Biochemist: How does a small protein hold on to a surface where arginines and lysines sit beside exposed hydrophobic loop residues? That is the problem at this site on a Rhabditida protein of the ubiquitin-like Atg8 autophagy family.

The target is: MSLPGYAPTFKERKSFEIRKRNALEILQTHPDKIPIIIERYENERHLPLIDRCKFLVPNHVTIGDLMQIIRRRLNLHHEQSFFLMINEKSIFSISTPISSVYLNERDDDGFLYIVYTSQPAFG

The starting minibinder, 67 residues long, is: SPRSTFHVVLRSGRGREVPVEVDGTADELEDRLYDLLRIAVEAGDTVLARELKAALRAHQAEEARRQ

Structural biologist: All the structures and binding effects here come from computational prediction, not from bench measurements. The starting binder presents its first helix to the site. Its D31 forms salt bridges with target R13, K14 and K54, and its E42 pairs with target R40. Between them, binder Y34, D35, L37, R38 and V41 rest mostly against the target's loops.

Biochemist: Each round mutates the best design so far. What does E28->D do to the starting binder?

Structural biologist: Predicted binding is reduced. E28, on the first helix, has no stable target contact, yet the shorter acid leaves the complex without a reliable placement. The contacts don't explain it.

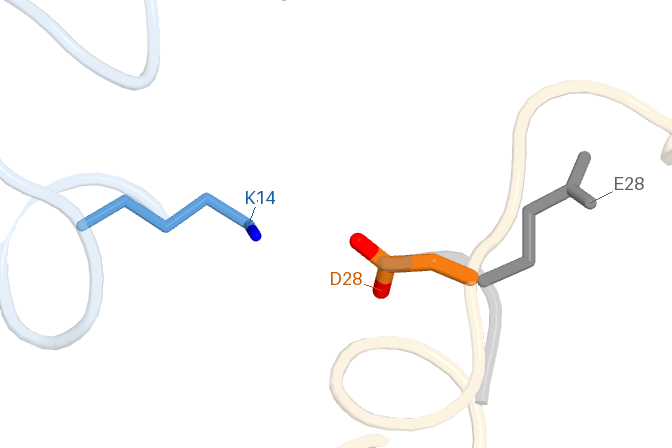
Binder E28->D is shown with target K14, with the old side chain gray, the new one orange and target residues blue. Dashes in these pictures mark polar contacts in a single prediction; the text counts only contacts that most of the models share.

Biochemist: What about Y34->L/E42->G?

Structural biologist: That is expected to hurt badly. Binder Y34 lies against target P8 and R13, while E42 meets target R40 and L49. The variant cannot be placed confidently. Losing the ring or the salt bridge could matter, and glycine may also loosen the helix.

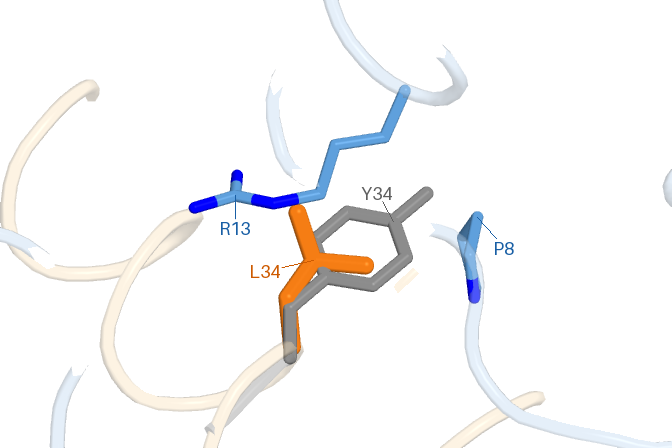
Y34->L is overlaid on the earlier pose, with target P8 and R13.

Biochemist: And D35->F/E42->R?

Structural biologist: Predicted binding falls sharply, and no dependable arrangement emerges. Both acids sit by target arginines, D35 by R52 and E42 by R40. A bulky ring and a reversed charge probably suit those neighbors poorly.

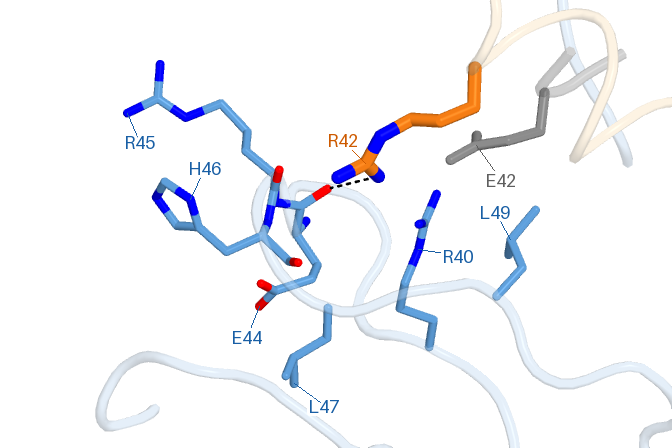
E42->R is shown with target residues including R40 and L49.

Biochemist: How does D27->E/E30->D fare?

Structural biologist: Predicted binding is greatly reduced. On the first helix, D27 only grazes target N22, and E30 grazes target R13 and K14. The charges are preserved but the placement becomes uncertain, so side-chain reach may matter, though such light contacts hardly explain the size of the loss.

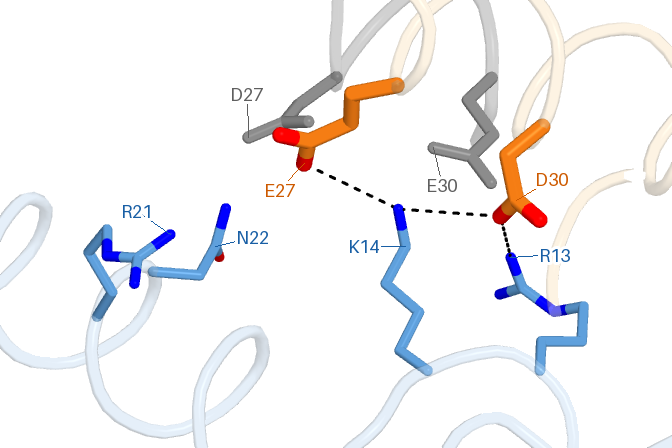
D27->E/E30->D is shown with target R13, K14, R21 and N22.

Biochemist: What happens with Y34->H/R38->Q?

Structural biologist: It is expected to hurt. Binder Y34 covers target P8 and R13, and R38 lies along target A7 and L49. Smaller replacements may cover these residues less well, but there is no trustworthy complex to inspect.

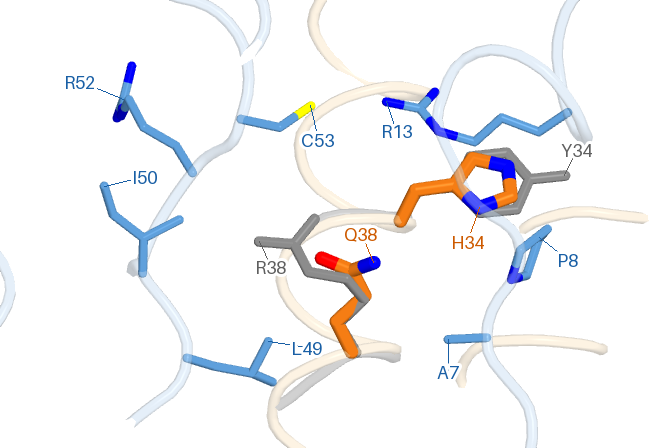
Y34->H/R38->Q is shown with target residues including A7, P8, R13 and L49.

Biochemist: And D31->P/V41->M?

Structural biologist: Predicted binding drops steeply, with no settled binding mode. Proline removes the acid that bridges target R13, K14 and K54, and tends to disrupt helices. Methionine also replaces the valine touching target Y6, so either mutation could contribute.

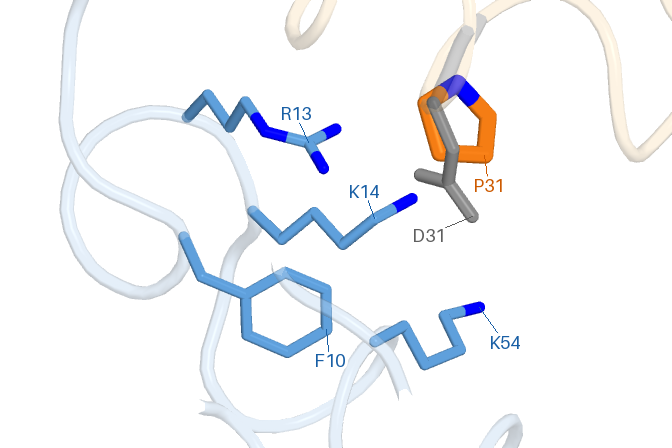
D31->P is overlaid on the earlier pose, with target F10, R13, K14 and K54.

Biochemist: What comes of D35->Q/V41->W?

Structural biologist: A large reduction in predicted binding. Glutamine removes the negative charge beside target R52, and tryptophan may be too bulky where valine meets target Y6. Both are inferences, since the variant's position is unresolved.

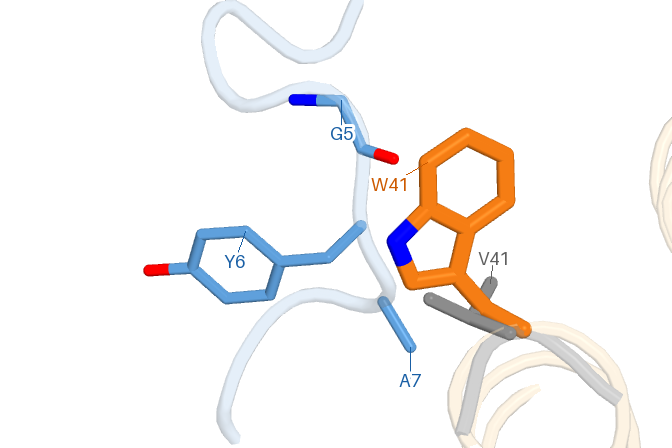
V41->W is overlaid on the earlier pose, with target G5, Y6 and A7.

Biochemist: What about S4->R/E28->D?

Structural biologist: Predicted binding is improved, and both mutations carry forward. Binder D28 now brushes target K54, an opposite charge. Position 4, on the binder's first strand, has no lasting target contact before or after. Since E28->D alone is unfavorable, R4 makes the difference in this pairing, for reasons the contacts don't reveal.

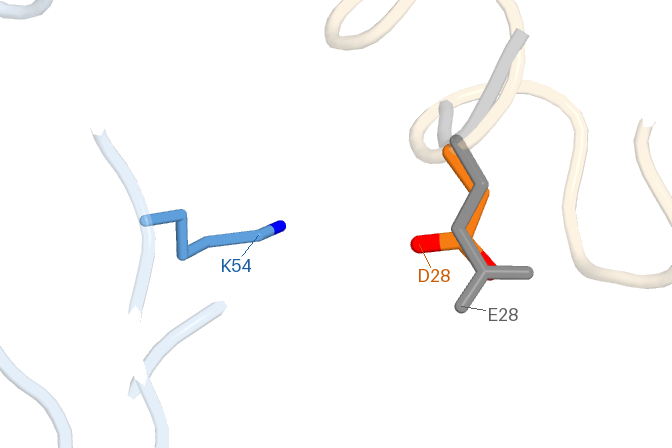
E28->D is shown with target K54.

Biochemist: On that background, what does D27->A/E42->D do?

Structural biologist: It is expected to hurt considerably, and the binder has no reliable placement. In the best design so far, D27 hydrogen-bonds to target N22, which alanine's side chain cannot do. Aspartate at 42 keeps the charge but may fall short of target R40 and L49.

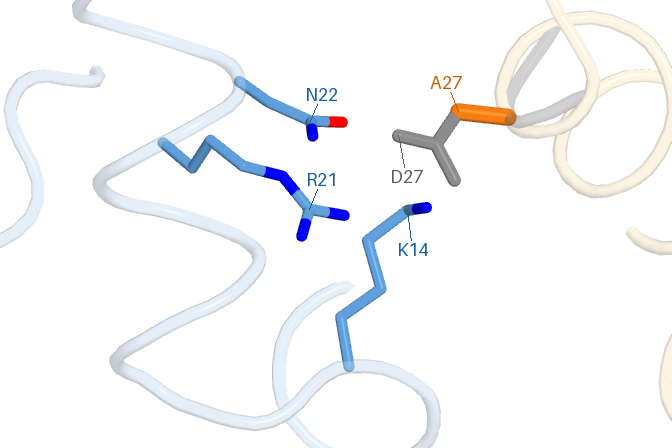
D27->A is overlaid on the earlier pose, with target K14, R21 and N22.

Biochemist: And E30->D/K53->A?

Structural biologist: Predicted binding is reduced. Binder E30 only skims target R13, whereas D30 forms salt bridges with R13 and K14. On the binder's second helix, position 53 trades faint contact with target L3 and P4 for faint contact with M1. The binder shifts, and its R38 leaves the like charge of target R13. These changes look mostly attractive, so they don't explain the loss.

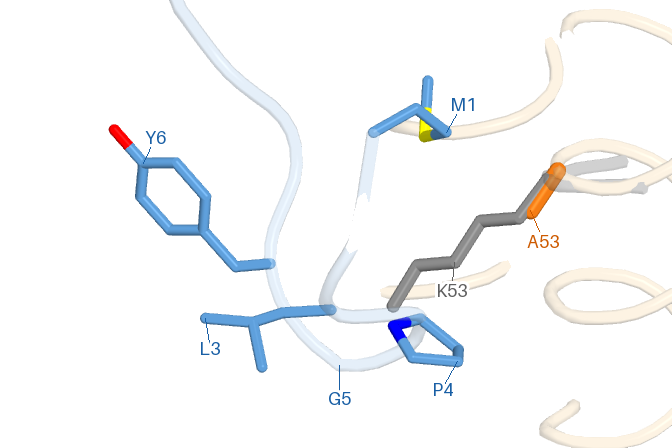
K53->A is shown with target residues including M1, L3 and P4.

Biochemist: How about D35->L/L37->G?

Structural biologist: Predicted binding is much reduced. Binder L35 rests against target D51, R52 and C53 but lacks aspartate's hydrogen bond to the C53 backbone, and G37 gives up leucine's contact with target A7. The binder moves, separating its D31 from target K54 and its R38 from the target P8 backbone. Those losses probably outweigh any relief from R38 leaving target R13.

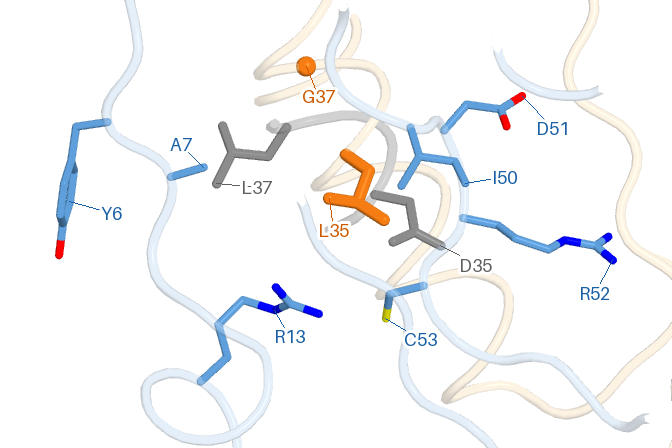
D35->L/L37->G is shown with target residues including A7, D51, R52 and C53.

Biochemist: What does E30->F/V41->S give?

Structural biologist: A steep fall in predicted binding, with no convincing complex. Phenylalanine replaces an acid at the edge of target R13, while serine offers less nonpolar surface where valine meets target G5 and Y6. Either could be responsible.

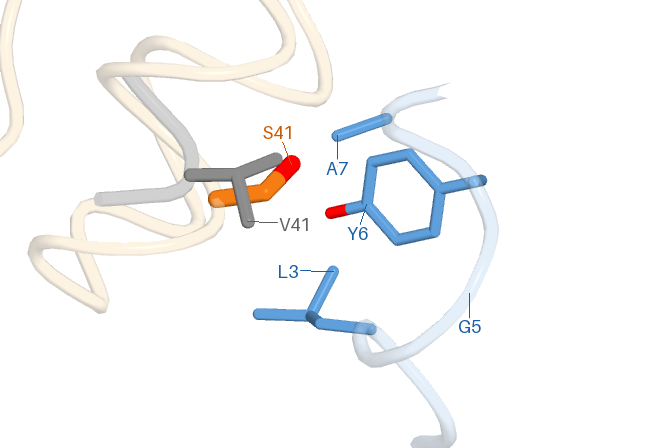
V41->S is shown with target L3, G5, Y6 and A7.

Biochemist: And S1->N?

Structural biologist: Predicted binding is essentially unchanged, so serine stays. Both small polar residues, at the binder's N terminus, make only glancing contact with target E25.

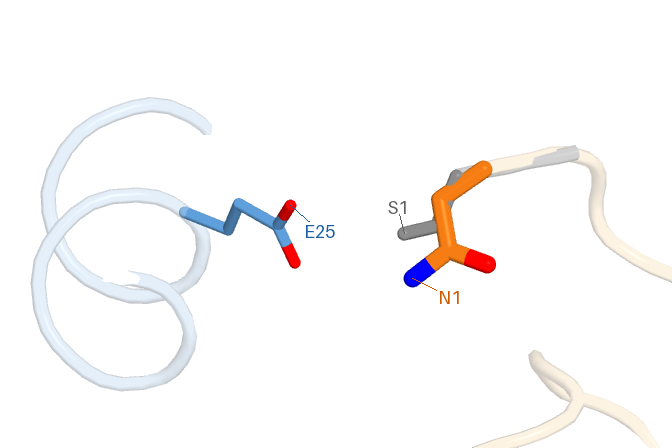
S1->N is shown with target E25.

Biochemist: How does the round with D35->N/R38->K go?

Structural biologist: The pair is expected to hurt greatly. Binder D35 touches target R52 and hydrogen-bonds to the C53 backbone, while binder R38 touches target A7 and L49 and bonds to the P8 backbone. The variant's placement is uncertain, suggesting that the carboxylate, the guanidinium or both are hard to replace.

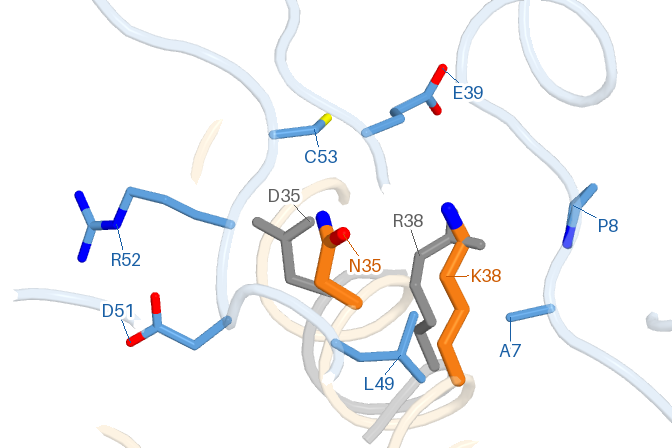
D35->N/R38->K is shown with target residues including P8, L49, R52 and C53.

Biochemist: What about L29->F/I39->L?

Structural biologist: That is expected to help, and both are kept. On the first helix, I39 only grazes target L49 and D51, whereas L39 settles against D51, perhaps because its branching fits better. Neither residue at 29 holds a target contact, but an effect within the binder is possible, so the credit cannot be divided.

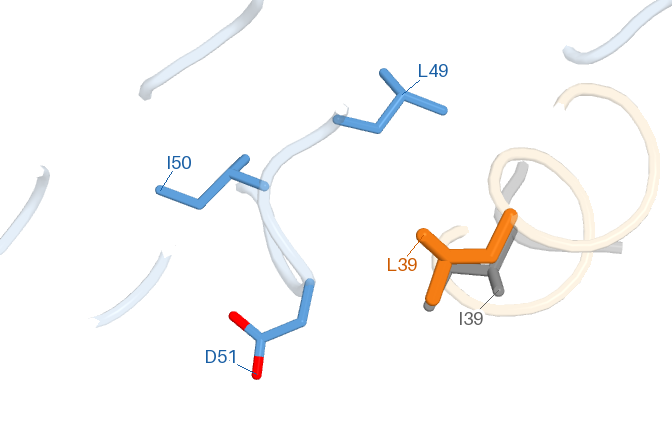
I39->L is shown with target L49, I50 and D51.

Biochemist: And L56->I?

Structural biologist: Predicted binding is improved, making this the best design so far. Both side chains, on the second helix, lie against target M1. Isoleucine may fit more snugly, though the contacts show no difference.

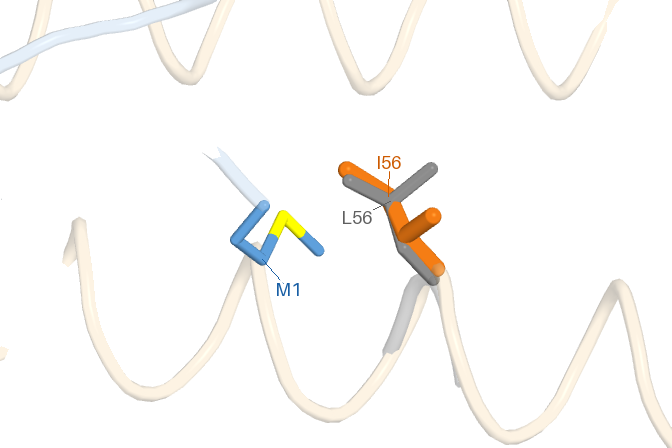
L56->I is shown with target M1.

Biochemist: What follows from D27->L/D31->A?

Structural biologist: Predicted binding is sharply reduced. Binder D27 now pairs with target R21 and hydrogen-bonds to N22, while binder D31 bridges target R13, K14 and K54. No dependable placement remains, plausibly because this basic patch loses both partners.

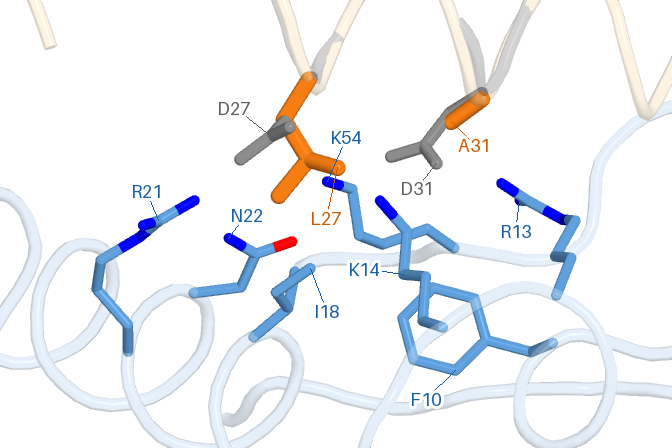
D27->L/D31->A is overlaid on the earlier pose, with target residues including R13, K14, R21, N22 and K54.

Biochemist: And E21->P/R32->K?

Structural biologist: That is expected to hurt a great deal. Binder R32 sits near the like charge of target R52, while K32 makes no persistent contact. Binder K53 gains a hydrogen bond to the target L3 backbone, but D27 loses its bond to target N22 and R38 its contact with target L49. Binder position 21 has no steady contact either way, though proline there may distort the second strand.

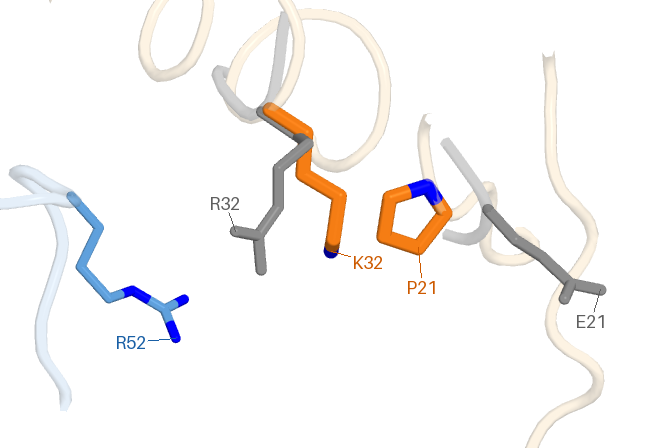
E21->P/R32->K is shown with target R52.

Biochemist: What about E42->Y/I56->K?

Structural biologist: Predicted binding is greatly reduced, and the arrangement is unresolved. Tyrosine cannot form glutamate's salt bridge with target R40, and lysine puts a charge where isoleucine meets target M1. Both may contribute.

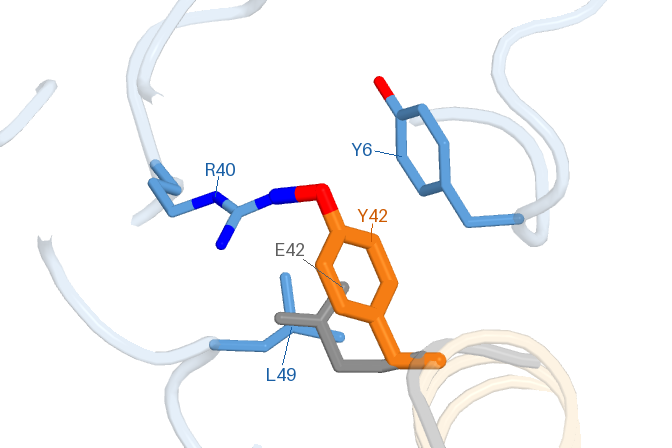
E42->Y is shown with target Y6, R40 and L49.

Biochemist: Which design comes out best overall?

Structural biologist: The one carrying S4->R/E28->D/L29->F/I39->L/L56->I. Its predicted binding is greatly improved over the start, and its interface is confidently modelled.

Its sequence is: SPRRTFHVVLRSGRGREVPVEVDGTADDFEDRLYDLLRLAVEAGDTVLARELKAAIRAHQAEEARRQ

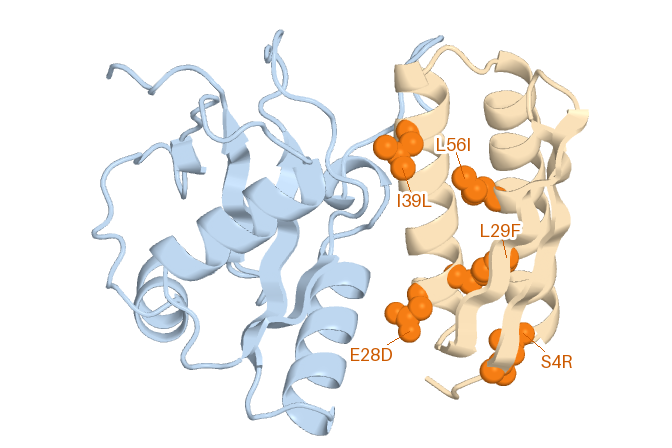
The final complex shows the target in pale blue and the binder in pale orange, with side chains that differ from the start as orange spheres.

Biochemist: So what does this target want from a binder?

Structural biologist: The predictions favor a helix with acids facing the target's basic residues: D27 to R21, D28 to K54, D31 to R13, K14 and K54, and E42 to R40. Binder D35 and R38 add hydrogen bonds to the target backbone at C53 and P8. They also favor an aromatic Y34 against target P8 and R13, and aliphatic L37, L39, V41 and I56 against target A7, D51, G5 and M1, respectively. Binder R4 and F29 are retained without steady contacts.

The predictions argue against neutralizing or reversing those acids, putting proline or glycine into helices or strands, and replacing the aliphatic contacts with polar or much larger groups. Most of that evidence comes from paired mutations, so individual roles remain inferred. Even conservative swaps can reduce predicted binding, and an extra salt bridge does not guarantee a gain.